The chemical problem at this site is to cover exposed hydrophobic side chains while accommodating the serines, threonines and charged residues among them. The target is a bifunctional inhibitor/plant lipid transfer protein/seed storage helical domain-containing protein from the legume tribe Fabeae, and the binder is a 72-residue minibinder of two helices joined by a loop.

Target sequence: MKNLSMILTFLVLFLLSMEKVHGFDCGAAETSLLSCKPFLIGQDNKPPTSCCLGVRFIESSAPTVEERRAACECLKRLANQISNFRDDLAASLPELCGVHLGYTISRHMDCNNIP

Starting binder: NEIIIKFFIFQIKEIYRQIRKIKKLIREAEKESENGENPEYKKALLKILKKKQKELEKKLLLLLIFFIFFFN

The two are predicted to dock like this:
């Protein structure tokens, strides 16, 4: 009982530390989506399985709203760097891979308005 | 204190659930074989997945050590 205040203090600091430990790694996300590029520029009819695994990695790497917002901003930046990027194909990509991101992938998406 | 213990157990279960998800992705990536797939992209994907697994396992270990410290 006499250590209750210290336990609560360490628990709060530990939980705050864990929640703030890492921002979303955009470099890892870019690398995980390398195989998606031919589909996103219209050269392939469907995303390869490795592309869909990359999409699933991004979904699983952003469990908090803050991380999902950061992932959205990352994907927006990456989309704007790809020549001949097709917004219509990108919008269909999560559904084609069976993944729910909570936002539509495009060069113009609004990342402040996601769940 | 019972509320704090339940919250701590919930955090452990959540990290363990995330580890299981990443392990499944690794297994699927290791089994994946497609014509024309760039093997360097598959290798890069596996490296990223395994790095994430190690990060989550470190978080779980630290959480368990912290729990043991405060309840001993």
């Amino acid at each position: 009982m006499k250590n209750l205040s210290m336990i609560l203090t360490f628990l709060v600091l530990f939980l705050l530390s864990m929640e703030k430990v890492h921002g979303f790694d955009c470099g890892a996300a870019e690398t995980s989506l390398l195989s998606c590029k031919p589909f996103l520029i219209g050269q392939d009819n469907k995303p390869p399985t490795s592309c869909c695994l990359g999409v699933r990695f991004i979904e699983s790497s952003a469990p908090t709203v803050e991380e999902r917002r950061a992932a959205c901003e990352c994907l927006k930046r990456l989309a704007n760097q790809i020549s001949n990027f097709r917004d219509d194909l990108a919008a269909s990509l999560p559904e084609l891979c069976g993944v729910h991101l909570g936002y539509t992938i495009s060069r113009h998406m609004d990342c402040n308005n996601i769940p | 204190n019972e509320i704090i213990i339940k919250f701590f157990i919930f955090q452990i279960k959540e990290i363990y659930r995330q580890i299981r998800k990443i392990k499944k992705l690794i297994r699927e990536a290791e089994k994946e074989s497609e014509n024309g797939e760039n093997p360097e992209y598959k290798k890069a994907l596996l490296k990223i997945l395994k790095k994430k697994q190690k990060e989550l396992e470190k978080k779980l270990l630290l959480l368990l050590i912290f729990f043991i410290f405060f309840f001993n």

All structures and outcomes here are computed, with each predicted complex scored at its interface, and none is measured. Each mutant is built on and compared with the template, the best design up to that point.

## Mutant 1: L25Y+E37N+Y41I

In the starting binder, Leu25 in the first helix rests against target Arg56 and Phe57, loop residue Glu37 hydrogen-bonds to target Ser50, and Tyr41 in the second helix covers target Leu34 and Ser35. The mutant is far inferior by the score. It cannot be placed reliably on the target, so no contacts are available to explain the loss.

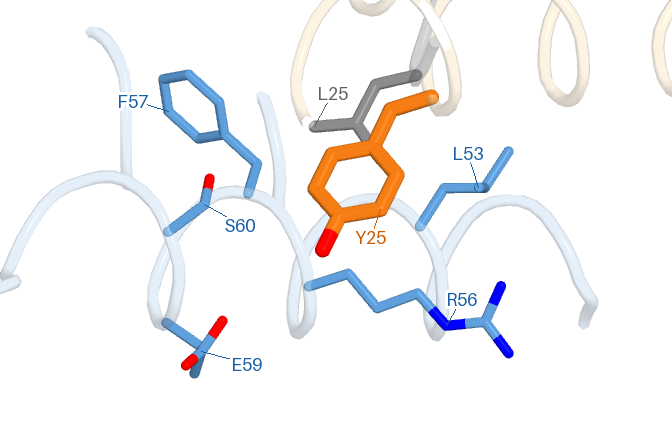
L25Y near target Leu53, Arg56 and Phe57, with the old side chain gray, the new one orange and target residues blue. Throughout, dashed lines are the polar contacts of just the one model drawn; some don't hold up in repeat predictions, and the text doesn't count them.

## Mutant 2: E34A

Binder Glu34, late in the first helix, touches target Thr49 and hydrogen-bonds to both its side chain and backbone. Truncating it makes little difference in silico. Ala34 has no lasting contact, which suggests that these bonds add little, perhaps because water can satisfy the same groups.

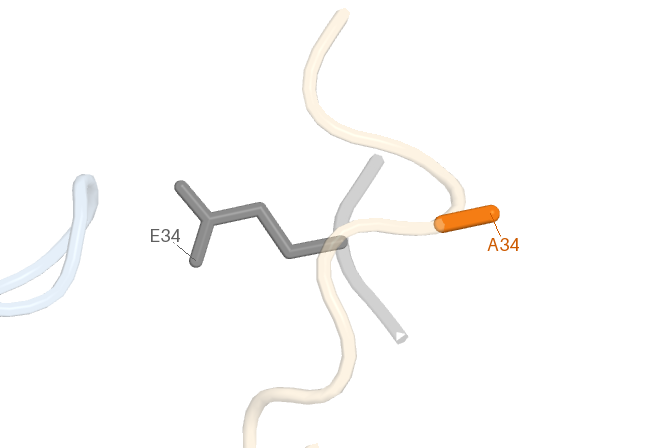
E34A, with the old binder laid onto the new pose and no target residue near enough to draw.

## Mutant 3: Q11E+N38Y

Neither Gln11 in the binder's first helix nor Asn38 in its loop makes steady contact. The mutant scores about level with the template. Glu11 stays free, while Tyr38 meets target Ser35, Pro38 and Pro48 and hydrogen-bonds to Asp44. The binder shifts, bringing its Phe8 to target Thr9 but breaking its Glu37 bond to target Ser50, so gains and losses may cancel.

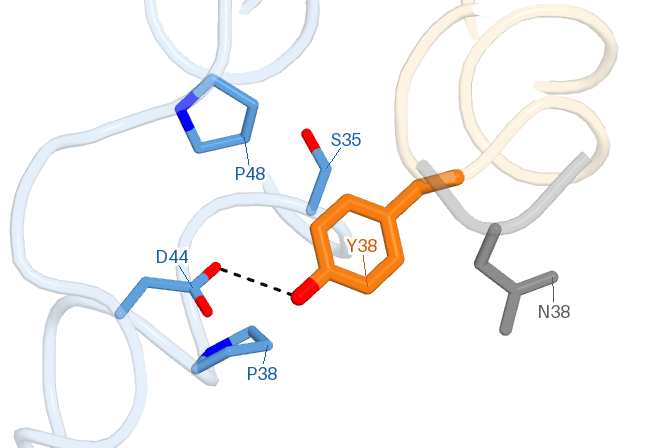
N38Y with target Ser35, Pro38, Asp44 and Pro48.

## Mutant 4: L25V+Y41L+F66Y

Binder Leu25 lies against target Arg56 and Phe57, Tyr41 against target Leu34 and Ser35, and Phe66, late in the second helix, against target Phe10, Leu11 and Phe14. These changes are expected to hurt badly. No dependable pose emerges. Mutant 1 also alters positions 25 and 41, but neither mutant isolates a cause.

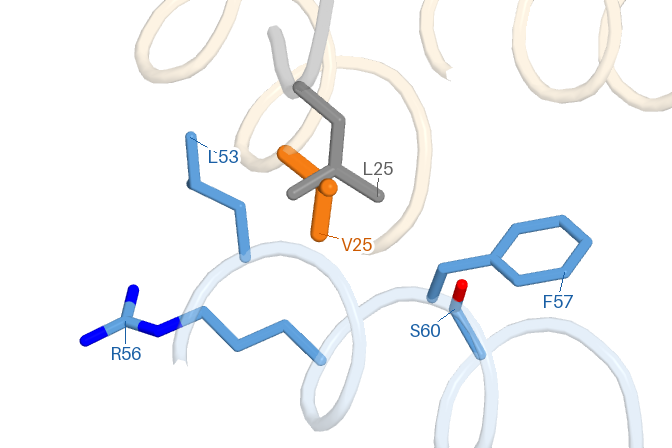
L25V near target Leu53, Arg56, Phe57 and Ser60.

## Mutant 5: I4M+E28Y

In the binder's first helix, Ile4 grazes target Leu11, and Glu28 touches target Leu53 while forming a salt bridge with Arg56. The mutant underperforms in silico. Met4 finds no stable partner, and Tyr28 keeps the Leu53 contact but cannot pair with the arginine's charge. Losing that bridge is a plausible cause, even though binder Lys24 no longer sits unfavorably close to target Arg56.

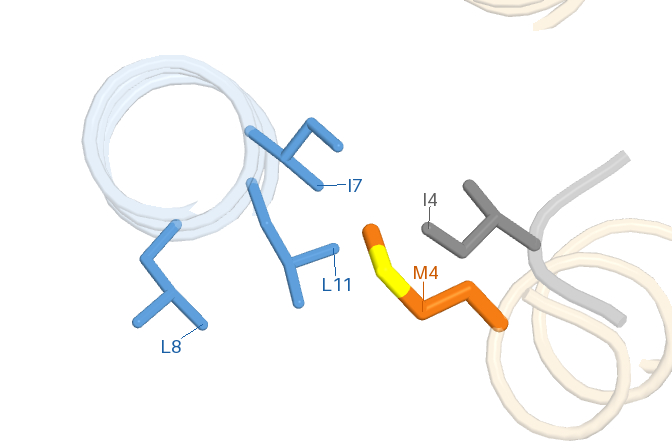
I4M with target Ile7, Leu8 and Leu11.

## Mutant 6: A29P+E32T

Binder Ala29 lightly touches target Leu53, and Glu32, a helical turn later, contacts and hydrogen-bonds to target Thr49. By the score, the result is inferior. Pro29 presses against Leu53, but Thr32 only brushes Thr49, and the bridge from binder Glu28 to target Arg56 disappears. Proline lacks a backbone NH and may distort the helix here, although the shorter side chain at 32 could also contribute.

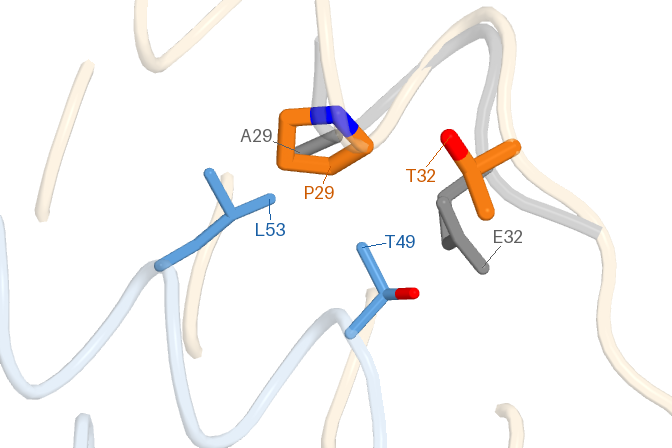
A29P+E32T with target Thr49 and Leu53.

## Mutant 7: A29I+K52L+F66W

Binder Ala29 skims target Leu53, Lys52 in the second helix lies along target Phe57, and Phe66 contacts target Phe10, Leu11 and Phe14. This mutant underperforms by a wide margin in silico. In a shifted pose, Ile29 meets Leu53, Leu52 moves to target His22, and Trp66 retains only Phe10. Binder Ile22 also leaves target Phe57, so uncovering that ring may outweigh the contacts gained elsewhere.

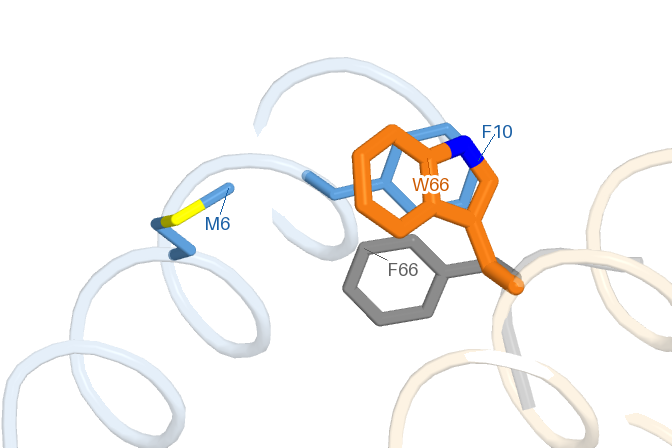
F66W with target Met6 and Phe10, the old binder laid onto the new pose.

## Mutant 8: E34A+Y41Q+F70L

Binder Glu34 bonds to target Thr49, Tyr41 covers target Leu34 and Ser35, and Phe70, near the C-terminus, touches target Ile7. The combination is expected neither to help nor to hurt. Ala34 loses its contacts, Gln41 keeps the tyrosine's partners, and Leu70 moves to target Thr9 as the pose shifts. Position 41 apparently does not need an aromatic ring.

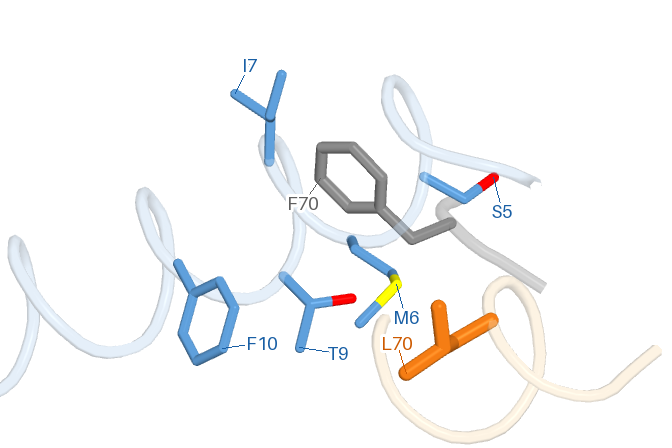
F70L with target Ile7, Thr9 and Phe10.

## Mutant 9: Q18H+L45F

Gln18 in the binder's first helix has no steady partner, while Leu45 in the second sits against target Ser32 and Leu53. The score is essentially unchanged. His18 hydrogen-bonds to the backbone of target Ser60, and Phe45 adds target Gly54 and Phe57 to the leucine's contacts. Why this broader contact brings no benefit is unclear.

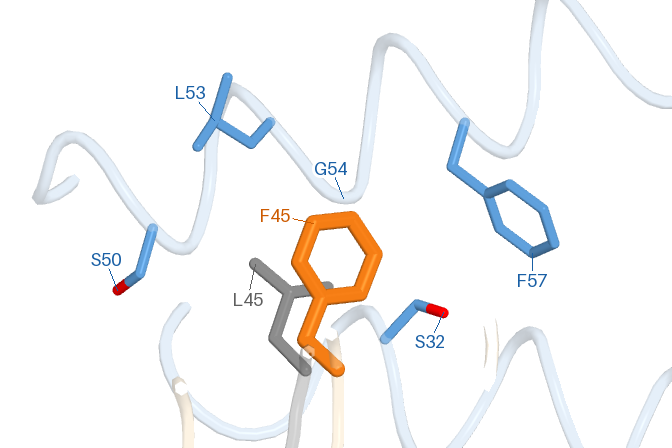
L45F with target Ser32, Leu53, Gly54 and Phe57.

## Mutant 10: I15M

Binder Ile15, in the first helix, makes only glancing contact with target Met18. The mutant performs on a par with the template in silico. Met15 has no steady contact, and binder Glu32 and Glu37 loosen from target Thr49 and Ser50, respectively. These interactions appear peripheral.

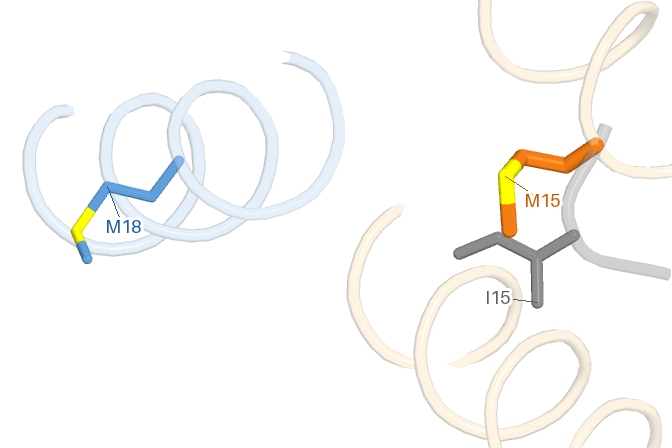
I15M with target Met18.

## Mutant 11: Y41E+K42I

Early in the binder's second helix, Tyr41 covers target Leu34 and Ser35, while Lys42 has no lasting contact. The mutant is superior by the score and becomes the template. Glu41 keeps the tyrosine's partners, and Ile42 settles against target Ser50. In the shifted pose, binder Lys21 reaches target Ser60, and Glu37 releases Ser50. Replacing a flexible, charged lysine with a compact nonpolar group may favor close packing, but the two changes are not separated.

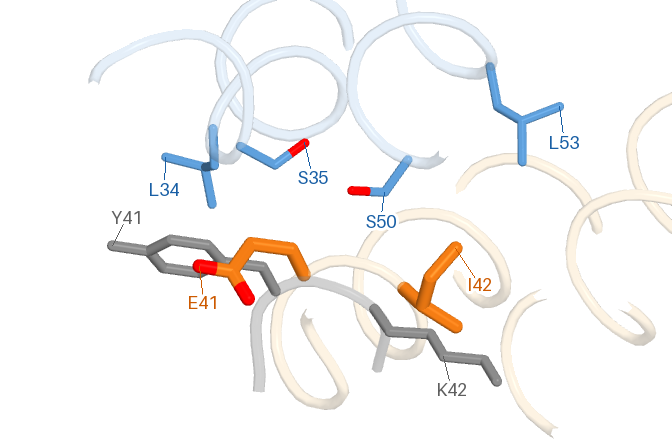
Y41E+K42I with target Leu34, Ser35, Ser50 and Leu53.

## Mutant 12: L25I+E41Q+L49F

Binder Leu25 contacts target Arg56 and Phe57, Glu41 contacts target Leu34 and Ser35, and Leu49 in the second helix contacts target Phe57. The mutant outperforms the template in silico, and all three changes are carried forward. Ile25 keeps only Arg56, Gln41 lightly touches Ser35 and Ser50, and Phe49 spans target Leu53 and Phe57. Binder Leu45 moves from target Leu53 to Ser50. The ring at 49 may cover this hydrophobic patch better, though its share of the gain is unknown.

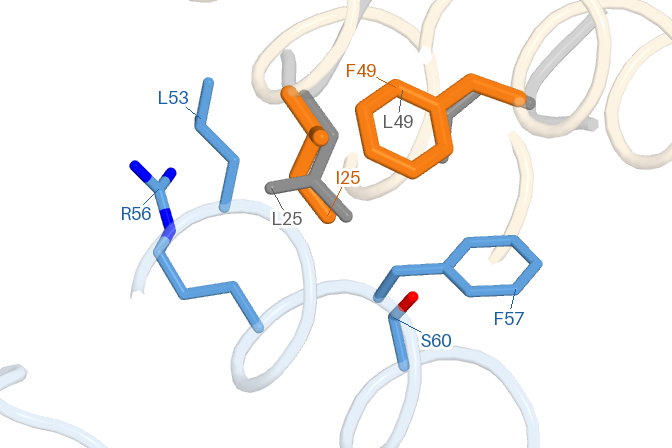
L25I+L49F with target Leu53, Arg56, Phe57 and Ser60.

## Mutant 13: E28D+F49L

Binder Glu28 pairs with target Arg56, and Phe49 bridges target Leu53 and Phe57. The score hardly moves. Asp28 preserves the salt bridge, and Leu49 touches only Phe57, while binder Leu45 returns to target Leu53 in a shifted pose. Either acid seems adequate, and neighboring residues can apparently share the covering of Leu53, which argues against crediting Phe49 alone for the previous gain.

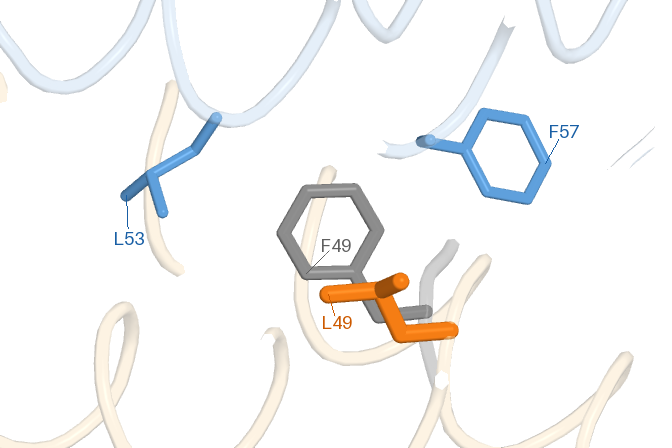
F49L with target Leu53 and Phe57.

## Mutant 14: N1F+F8Y

In the current template, neither the binder's N-terminal Asn1 nor Phe8 in its first helix holds a steady contact. The pair of changes is expected to hurt. Phe1 and Tyr8 also lack stable partners, so the contacts do not account for the decline.

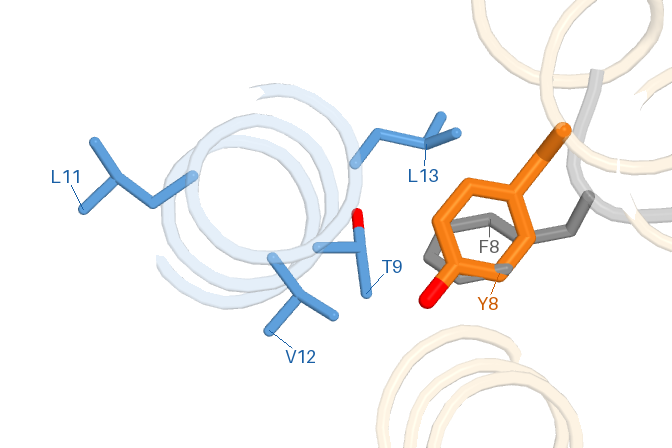
F8Y near target Thr9, Leu11, Val12 and Leu13.

## Mutant 15: E14D+K21R+L45R

Binder Glu14 grazes target Pro63, Lys21 forms a salt bridge with target Glu59 and touches Ser60, and Leu45 lies against target Ser32 and Ser50. The mutant is markedly inferior by the score. Asp14 loses contact, Arg21 keeps the lysine's interactions, and Arg45 retains only Ser50. As the pose shifts, binder Ile42 leaves target Ser50 and Phe49 leaves target Leu53. A long, charged side chain at 45 may disrupt this packing, although the other changes cannot be excluded.

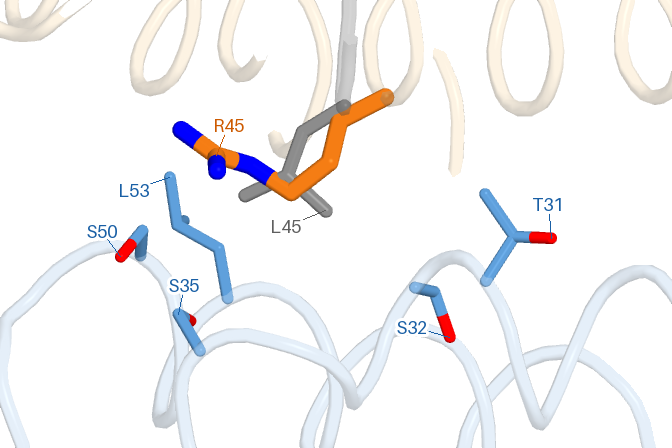
L45R with target Thr31, Ser32, Ser35, Ser50 and Leu53.

## Mutant 16: N1Y

Binder Asn1 has no regular partner on the target. Replacing it with tyrosine gives a mutant that underperforms in silico. Tyr1 is also unengaged, and the shifted pose brings binder Phe8 and Leu63 to target Phe14, and binder Lys59 to target Val21. These contacts do not explain the loss. As in mutant 14, an exposed aromatic may be a poor substitute for asparagine, which is well suited to capping a helix.

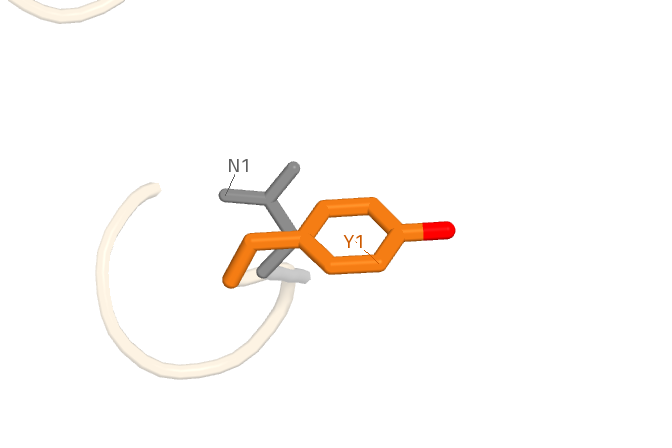
N1Y, with the old binder laid onto the new pose and no target residue close enough to show.

## Mutant 17: L63Q

Leu63, in the binder's second helix, makes no persistent contact in this template. The change is neutral by the score. The pose shifts so that binder Gln63, Phe7 and Phe8 all meet target Phe14, and binder Gln41 hydrogen-bonds to target Ser50. Position 63 seems to tolerate a polar side chain.

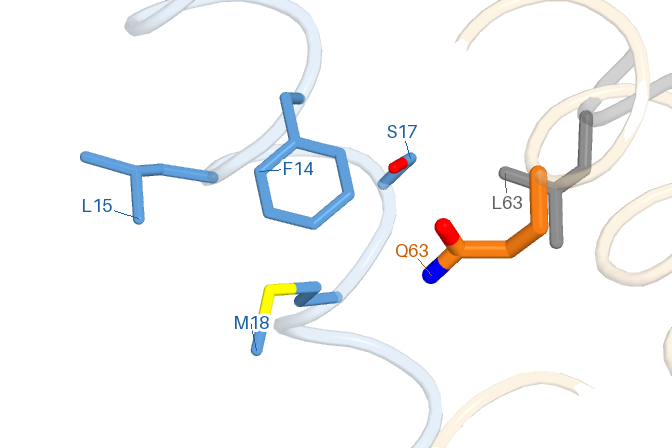
L63Q with target Phe14, Leu15, Ser17 and Met18.

## Mutant 18: A29E+K59L

Binder Ala29 is in slight contact with target Leu53, and Lys59 in the second helix has no steady partner. Together the changes are expected to hurt severely. Glu29 touches Leu53 and forms a salt bridge with target Arg56, while Leu59 meets target Met18 and Val21. However, the binder shifts, pulling its Ile22 off target Phe57 and its Glu32 off target Thr49. As in mutant 7, a larger residue at 29 may displace the helix, though it is never tested alone.

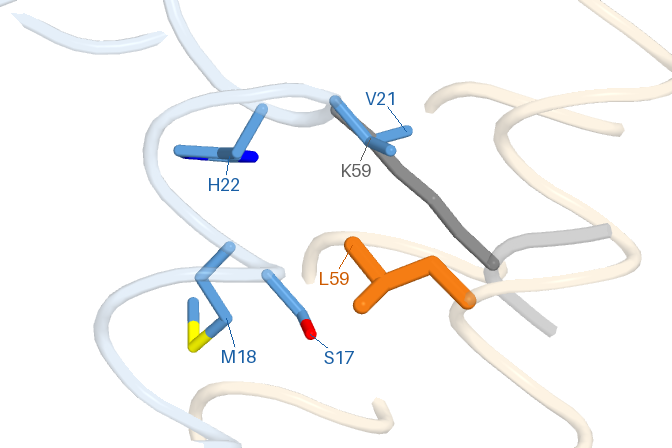
K59L with target Ser17, Met18, Val21 and His22.

## Mutant 19: L45P

Binder Leu45 lies against target Ser32 and Ser50. With proline in its place, the mutant outperforms the template in silico, and the change is kept. Pro45 touches only Ser32, but binder Glu28 and Ile42 now reach target Leu53, and binder Gln41 hydrogen-bonds to target Ser50. The compact ring probably lets its neighbors approach more closely, and proline may be easier to accommodate in this early part of the second helix than at position 29.

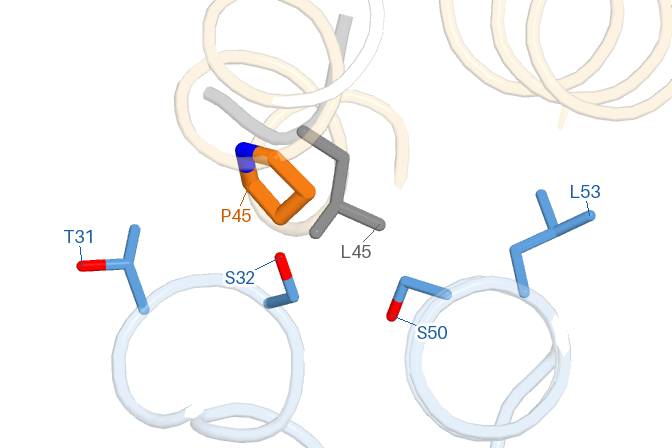
L45P with target Thr31, Ser32, Ser50 and Leu53.

## The final design

Mutant 19 is the best design overall, carrying L25I+Y41Q+K42I+L45P+L49F relative to the start. It is far superior to the starting binder by the score, and its interface is predicted with confidence.

Final binder: NEIIIKFFIFQIKEIYRQIRKIKKIIREAEKESENGENPEQIKAPLKIFKKKQKELEKKLLLLLIFFIFFFN

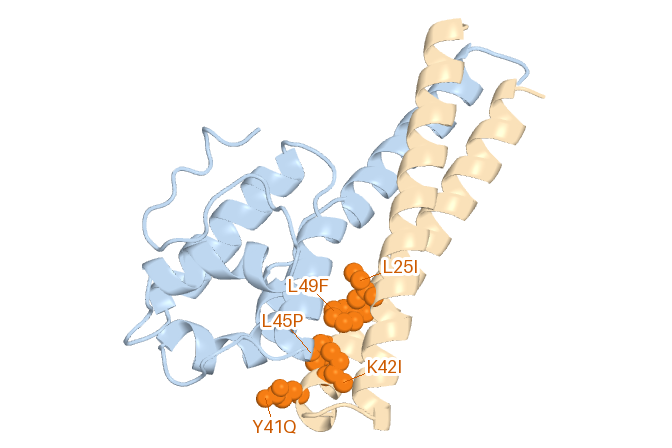
The final complex, with the target pale blue, the binder pale orange and side chains that differ from the start as orange spheres.

## What the predictions favor

The predictions favor nonpolar cover for target Leu53 and Phe57, supplied by binder Ile22, Ile42, Ile48 and Phe49, with Lys52 alongside. Leucine also appears acceptable at 49. Binder position 45, facing target Ser32, does best with compact proline, while Gln41 offers a neutral hydrogen-bonding partner to target Ser50.

Along the first helix, the favored pattern is an acid at 28 and Ile25 against target Arg56, with a base at 21 paired to target Glu59. Farther along the second helix, binder Leu63, Phe66 and Phe70 cover target Ile7, Phe10, Leu13 and Phe14, although 63 and 70 tolerate substitution. The hydrogen bonds from binder Glu34 and Glu37 appear dispensable.

The predictions disfavor an aromatic at binder position 1. With less certainty, because these changes come in combinations, they also disfavor replacing Ala29, removing the acid at 28, placing arginine at 45, and any shift that draws binder Ile22 away from target Phe57. Extra contacts alone do not improve predicted binding, and they can accompany a large loss when this central packing is disturbed.